Scientist: The starting design is a nanobody against a DUF4242 domain-containing protein from a Dehalococcoidia bacterium.

The target sequence is: MPLYRIRRDVGEISQEDLDAASFRAIVCAPQFPGLKWVRSYWDRFGGRLDCIYEAVNAEQLEEHARVSRIPCDEVSEVTEMLPDTYLHG

The nanobody sequence is: EVQLVESGGGLVQPGGSLRLSCAASGFSSRNAVFAWFRQAPGKEREFVAESPNATLMVYGASVVGRFTMSRDDSKNTVYLQMNSLRAEDTAVYYCAANGPDSVTIGFAYWGQGTLVTVSS

Structure prediction before any mutation:
């Protein structure tokens, strides 16, 4: 399943606002087969979220964001790199 | 002008039930996101329940199985049915909403709250 990074410009938000948005994202996800929230990184000071998802394509993620009422400022297909991949014993 | 008005709070014994209402005006509830939050004295506001559309509901862990959220979009009203109430459910309950075209993390509109007290 392709992996995507979504940049979301969220500005100054509280933890409880983010919790509510996260619950929306979760409850809206089942209508999109193959869409899976992997993890997110909240840059609180910079007012940004970077969310990592598996999805069939970028359009699926854009529609998920629309129904979840969550910002979706950029969607990029990405490849995960892990240090363990480069360690060989 | 957008307004959210909560009602239905009151005093109830542990194990009892209450039904809260939130009447919305100034925008169509259709395709709006509604949520319930609560704030107990001296604590941070806590997520209770959320309805991103007419058919989906999601609940915080402390209330799942006991509270049920519903919508009546013909009346621009959402409800919170609270069953098996406990002392720790005592709080001011707030309705929050974003309108149909809002795409934001936070909620733009908040009610003034309705007090629920669970006490023997």
């Amino acid at each position: 399943m392709p992996l995507y990074r979504i940049r979301r410009d969220v500005g100054e938000i509280s933890q409880e606002d983010l919790d509510a948005a996260s619950f929306r994202a979760i409850v809206c996800a089942p209508q999109f087969p193959g869409l899976k929230w992997v993890r997110s990184y909240w840059d609180r000071f910079g007012g940004r979220l970077d969310c990592i998802y598996e999805a069939v394509n970028a359009e699926q993620l854009e529609e998920h964001a629309r129904v979840s009422r969550i910002p979706c400022d950029e969607v990029s297909e990405v490849t995960e790199m892990l240090p363990d991949t480069y360690l060989h014993g | 002008e957008v307004q959210l008005v909560e009602s239905g709070g009151g005093l109830v014994q542990p194990g009892g039930s209450l039904r809260l209402s939130c009447a919305a005006s100034g925008f169509s509830s259709r395709n709006a996101v509604f949520a319930w939050f609560r704030q107990a004295p001296g604590k941070e506001r806590e997520f209770v329940a959320e309805s991103p559309n007419a058919t989906l509901m999601v609940y915080g862990a402390s209330v799942v199985g006991r509270f049920t959220m519903s919508r009546d979009d013909s009346k621009n009203t959402v409800y919170l049915q609270m069953n098996s109430l406990r002392a720790e459910d005592t709080a001011v309950y707030y309705c929050a909403a974003n309108g149909p075209d809002s795409v934001t993390i936070g909620f733009a509109y908040w009610g003034q709250g309705t007090l629920v007290t669970v006490s023997s």

How does it sit?

Colleague: All structures and outcomes here are computed, with no binder made or assayed. Numbering runs sequentially along each chain, without an antibody scheme.

The nanobody covers the target helix bearing Ala20, Phe23, Arg24 and Val27, plus the loop from Arg69 to Pro71. Its framework Phe47 rests against target Ala20 and Phe23. CDR2 lies along the helix, where binder Glu50 forms a salt bridge with target Arg24. CDR1 reaches target Arg69, while Ile105 in CDR3 nestles among target Val10, Ile13, Asp17, Ala21 and Pro71.

Scientist: The first step is P52I/V58S, both in CDR2. What do those residues touch, and what happens?

Colleague: Pro52 contacts target Arg24, Val27 and Cys28, and Val58 contacts target Phe23 and Val27. The pair is predicted to be beneficial and becomes the incumbent, the best design so far. Ile52 leans on Arg24, and Ser58 keeps the valine's partners. In the framework, Arg45 gains a salt bridge with target Glu16, and Glu44 no longer sits near that like charge. The binder may settle into a better charge arrangement, though neither substitution can be credited alone.

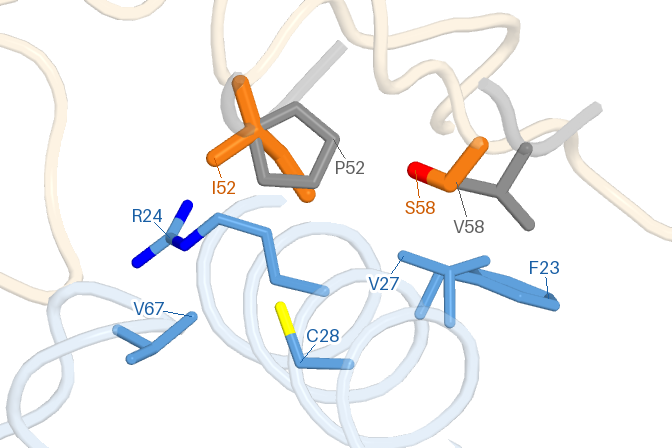
P52I/V58S near target Phe23, Arg24, Val27 and Cys28, with old side chains gray, new ones orange and target residues blue. Dashes in these pictures mark polar contacts in a single prediction; the description keeps to bonds found in a majority of the models.

Scientist: What about N53R/S102K?

Colleague: Asn53 in CDR2 has no lasting target contact, and Ser102 in CDR3 grazes target Arg69. This variant is expected to be a weaker binder. Arg53 only brushes target Gln31 and Val67, Lys102 still grazes Arg69, and binder Glu50 and Phe107 lose contact with target Ala20. Extra positive charge may be unwelcome near the target's arginines.

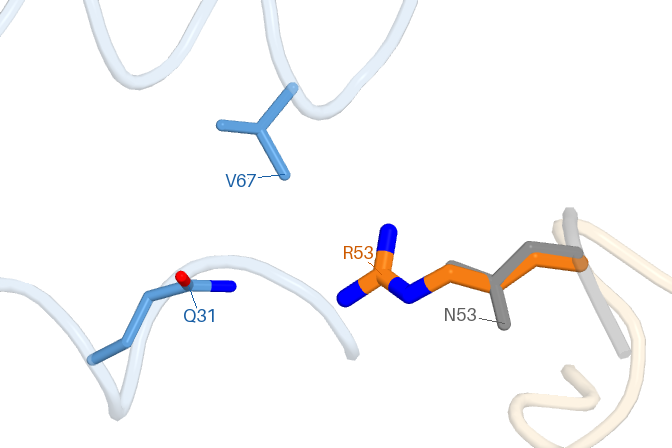
N53R beside target Gln31 and Val67.

Scientist: And I52L?

Colleague: Ile52 rests against target Arg24. The swap is predicted to be neutral, so isoleucine stays. Leucine keeps that contact, while binder Pro100 gains a backbone hydrogen bond to target Arg69 and Phe107 leaves target Ala20. Either isomer seems able to cover the hydrocarbon stretch of the arginine side chain.

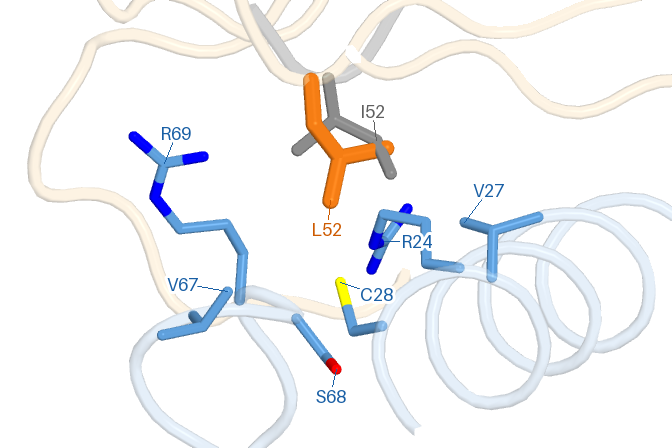
I52L with target Arg24, Val27, Cys28 and Arg69.

Scientist: How does I52V/S58N/I105D/F107S fare?

Colleague: In CDR2, Ile52 touches target Arg24, and Ser58 target Phe23 and Val27. In CDR3, Ile105 fills the largely nonpolar patch around target Val10, Ala21 and Pro71, and Phe107 meets target Ala20. The combination is predicted to be strongly deleterious. No reliable binding arrangement emerges. Putting aspartate into that patch, near target Asp17, is a plausible cause, but the other substitutions could contribute.

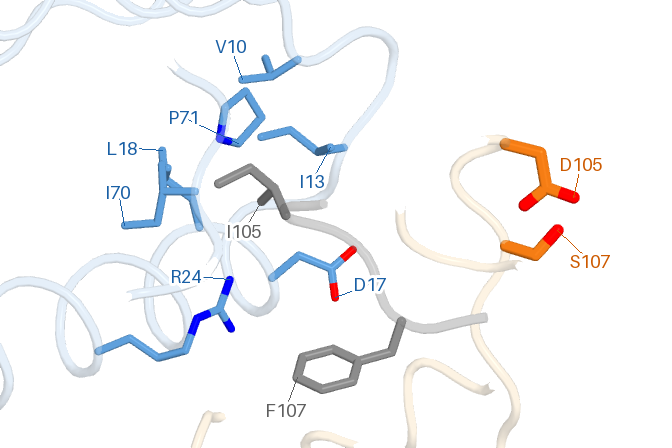
I105D/F107S, with the variant laid onto the earlier design's pose, near target Val10, Ile13, Asp17 and Pro71.

Scientist: What does S58E do by itself?

Colleague: Ser58 lies against target Phe23 and Val27. With glutamate, the nanobody is expected to be a much weaker binder, and it cannot be placed on the target with confidence. A longer, charged side chain would probably have to shed water against these hydrophobic residues with too little in return.

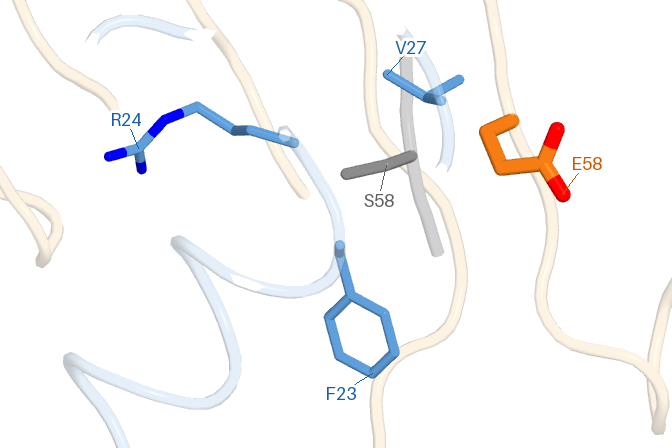
S58E next to target Phe23, Arg24 and Val27.

Scientist: And I52S?

Colleague: That replaces the isoleucine resting on target Arg24. It is predicted to be severely deleterious, and the pose becomes uncertain. Since leucine is tolerated, serine probably lacks the nonpolar bulk needed here.

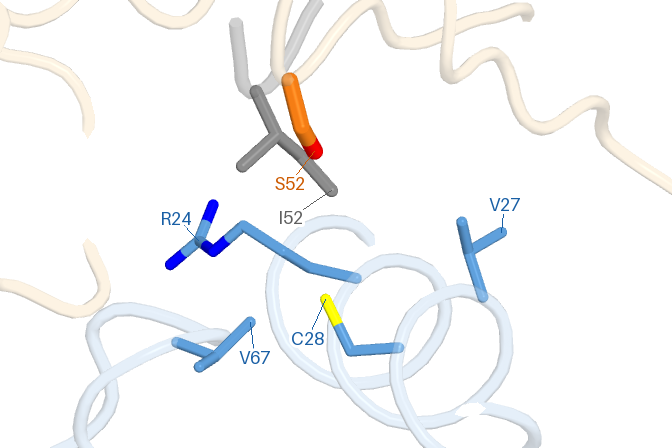
I52S facing target Arg24, Val27 and Cys28.

Scientist: What happens with T104V in CDR3?

Colleague: Thr104 hydrogen-bonds to target Arg24 through its backbone. The predicted effect is neutral, and the incumbent stands. Val104 only skims target Arg24 and Arg69, while binder Arg45 and Phe107 lose packing against target Glu16 and Ala20, respectively. Neither the threonine's hydroxyl nor that hydrogen bond appears essential.

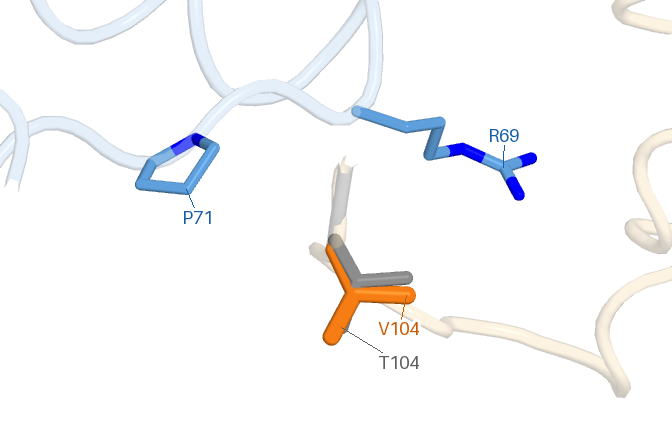
T104V near target Arg69 and Pro71.

Scientist: What about I52F/F107Y?

Colleague: Ile52 contacts target Arg24, and Phe107 target Ala20. A far weaker binder is expected, with no dependable model of the complex. A rigid ring at 52 may not fit where a branched chain does, although the hydroxyl added at 107 could also be responsible.

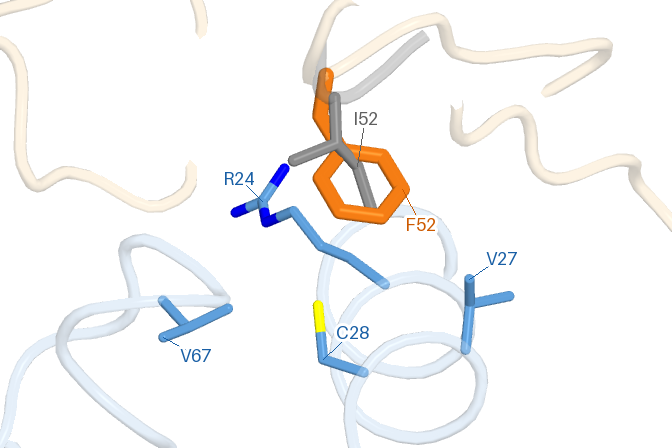
I52F beside target Arg24, Val27 and Cys28.

Scientist: Next is G99D/P100S/V103Q/T104K, all in CDR3.

Colleague: Gly99 and Pro100 have no persistent target contact in the incumbent. Val103 sits against target Arg69 and Ile70, and Thr104 has its backbone bond to target Arg24. The set is predicted to be beneficial and is carried forward. Asp99 and Lys104 make no stable contact, Ser100 grazes Arg69, and Gln103 lightly touches target Ala65, Arg66 and Arg69 through Pro71. Binder Glu50 and Phe107 lose target Ala20. These contacts do not explain the gain. Replacing glycine and proline might alter the loop's preferred shape.

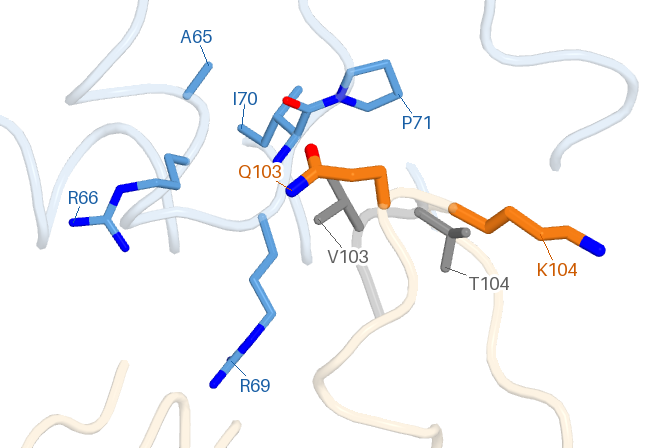
V103Q/T104K near target Ala65, Arg66, Arg69, Ile70 and Pro71.

Scientist: Does Y59M change anything?

Colleague: Tyr59 in CDR2 makes only glancing contact with target Phe23. The substitution is predicted to be neutral and is not kept. Methionine touches Phe23 just as lightly, suggesting that this peripheral position does not need a ring.

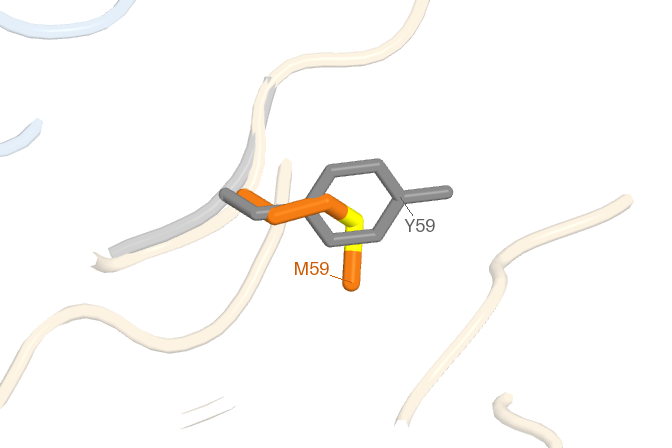
Y59M, with no target residue close enough to be drawn.

Scientist: And I52P/S100R?

Colleague: In the current model, Ile52 contacts target Arg24, Val27 and Cys28, while Ser100 brushes target Arg69. Together the substitutions are predicted to be highly deleterious. Pro52 retains only Arg24, and Arg100 makes a backbone hydrogen bond to Arg69. Reduced coverage of the helix could be the cost, as could a positive charge beside Arg69. This step cannot separate them.

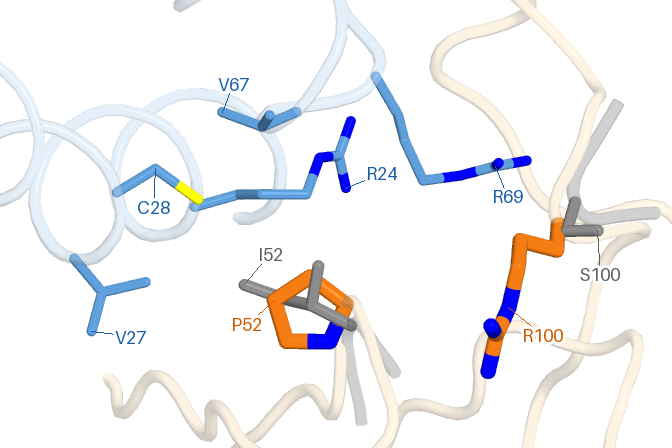
I52P/S100R with target Arg24, Val27, Cys28 and Arg69.

Scientist: What about V33A in CDR1?

Colleague: Val33 presses against target Arg69. The alanine variant is expected to be a stronger binder and takes over as the incumbent. Ala33 scarcely reaches Arg69, so added contact is not the explanation. A smaller side chain may give the arginine more room.

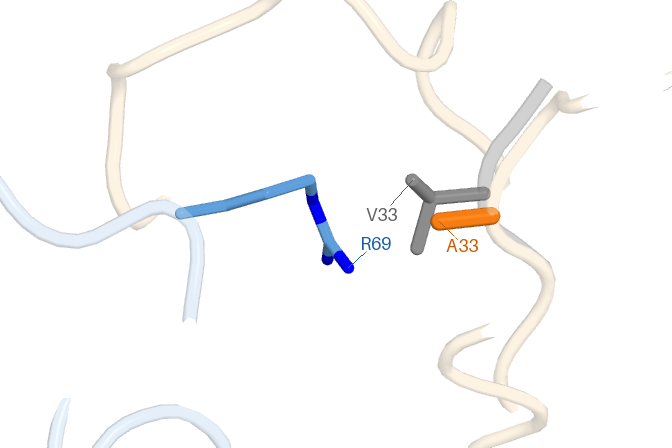
V33A beside target Arg69.

Scientist: And S102Q?

Colleague: Ser102 just skims target Arg69. Glutamine is predicted to be neutral, so serine remains. The new side chain makes the same faint contact, and its extra length probably extends into solvent.

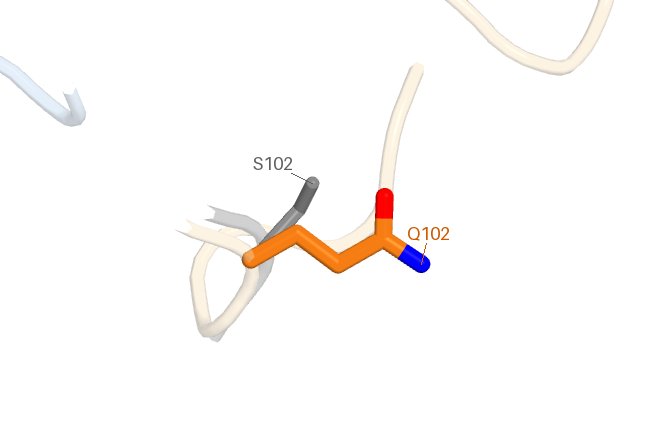
S102Q, with no target residue near enough to be shown.

Scientist: How does I52T/L56F turn out?

Colleague: Ile52 touches target Arg24, Val27 and Cys28, and its CDR2 neighbor Leu56 touches Val27. The result is expected to be a much weaker binder. Thr52 keeps only Arg24, although Phe56 spreads across target Val27, Cys28 and Val67. As with serine, a smaller, polar residue at 52 probably costs useful packing, but the ring at 56 may also crowd the interface.

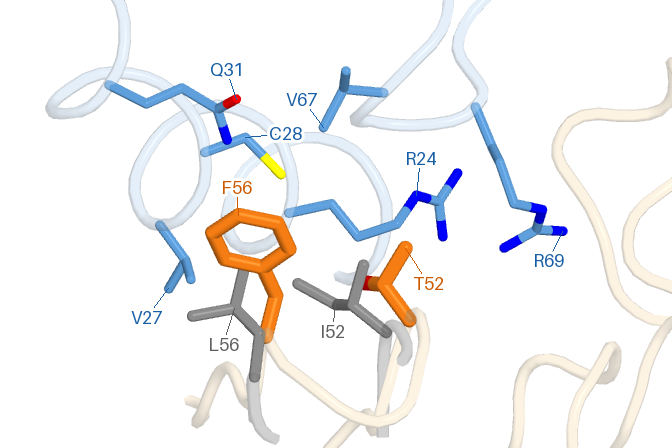
I52T/L56F near target Arg24, Val27, Cys28 and Val67.

Scientist: What about A32Y/A54P?

Colleague: Neither Ala32 in CDR1 nor Ala54 in CDR2 is in sustained contact with the target. The pair is predicted to be beneficial, giving a new incumbent. Tyr32 and Pro54 make no lasting contact either, so the interface offers no direct explanation. Proline might stiffen CDR2, or tyrosine might support the loops from within the binder.

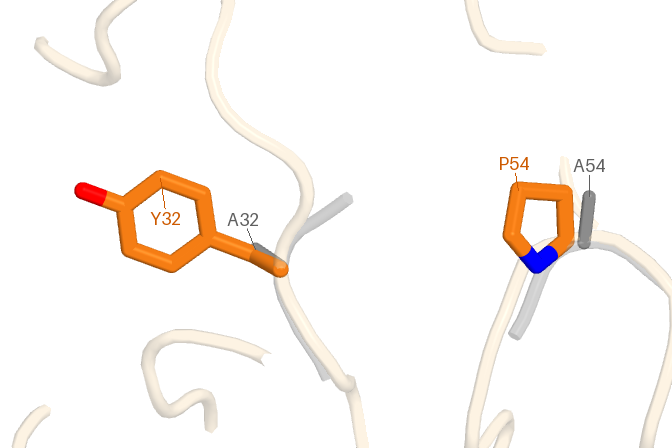
A32Y/A54P, with no target residue within drawing distance.

Scientist: And I52L/I105E?

Colleague: Ile52 leans on target Arg24. Ile105 contacts target Val10, Asp17, Ala21 and Pro71, and its backbone hydrogen-bonds to Arg24. The predicted effect is strongly deleterious. Leu52 holds its contact. Glu105 forms a salt bridge with Arg24, but of the isoleucine's packing partners it keeps only Pro71. Because I52L alone is neutral in an earlier design, glutamate is the likelier cause: an ion pair apparently cannot replace that nonpolar packing.

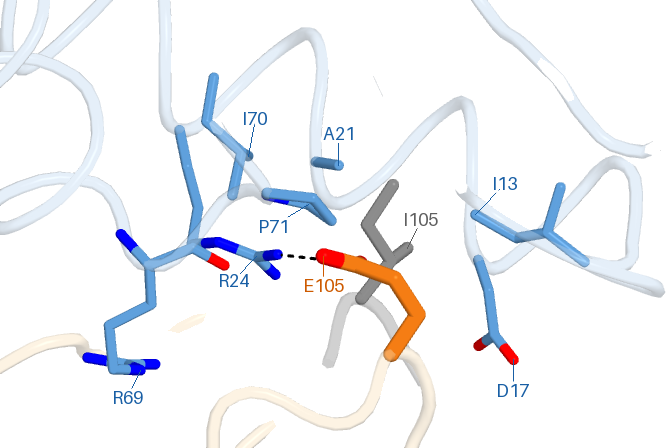
I105E among target Asp17, Ala21, Arg24 and Pro71.

Scientist: What happens with S58D/S102Y?

Colleague: Ser58 rests on target Phe23 and Val27, and Ser102 grazes target Arg69. This variant is expected to be a far weaker binder. Asp58 keeps the serine's partners and adds contact with target Arg24, including a hydrogen bond to its backbone. Tyr102 lies against target Ala65, Arg66 and Arg69 and forms a backbone-to-backbone bond with target Ile70. The added contacts do not explain the loss. As with S58E, a charge against the hydrophobic face may be costly, though tyrosine could share the blame.

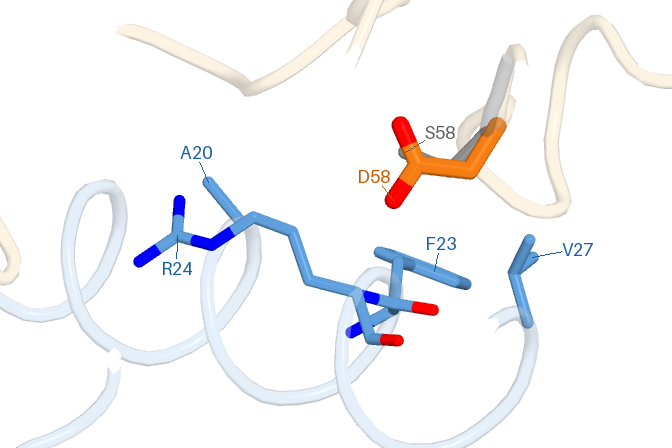
S58D next to target Ala20, Phe23, Arg24 and Val27.

Scientist: Which design comes out best overall?

Colleague: The one carrying A32Y/V33A/P52I/A54P/V58S/G99D/P100S/V103Q/T104K. It is expected to be a much stronger binder than the start, and its interface is predicted with confidence.

Its sequence is: EVQLVESGGGLVQPGGSLRLSCAASGFSSRNYAFAWFRQAPGKEREFVAESINPTLMSYGASVVGRFTMSRDDSKNTVYLQMNSLRAEDTAVYYCAANDSDSQKIGFAYWGQGTLVTVSS

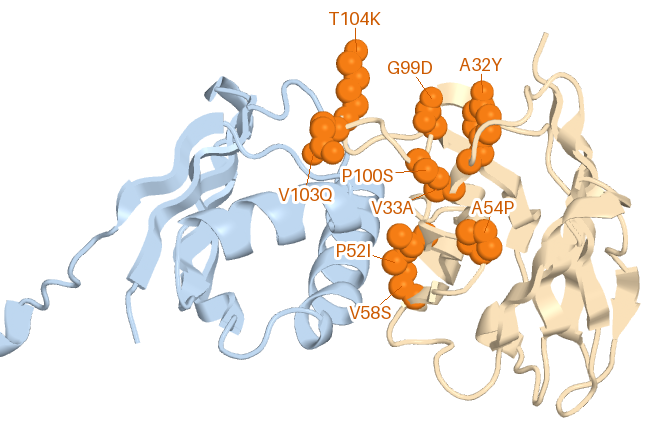
The final complex, with the target pale blue, the binder pale orange and side chains that differ from the start as orange spheres.

Scientist: So what does this target want from a binder?

Colleague: The predictions favor nonpolar coverage of its helix, supported by well-placed charges. Binder Phe47 covers target Ala20 and Phe23, Leu56 covers target Val27, and Phe37 and Arg45 meet target Glu16, the arginine through a salt bridge. Binder Glu50 pairs with target Arg24 and Arg69. None of the steps tests these in isolation.

The clearest predicted preferences are isoleucine or leucine at binder position 52, against target Arg24; a small, uncharged residue such as serine at 58, against target Phe23 and Val27; and hydrophobic isoleucine at 105, among target Val10, Ala21 and Pro71. Alanine is favored over valine at 33, while 59, 102 and 104 tolerate some variation. The predictions argue against small polar residues at 52 and acidic ones at 58 or 105, even when the acid brings a new hydrogen bond or salt bridge.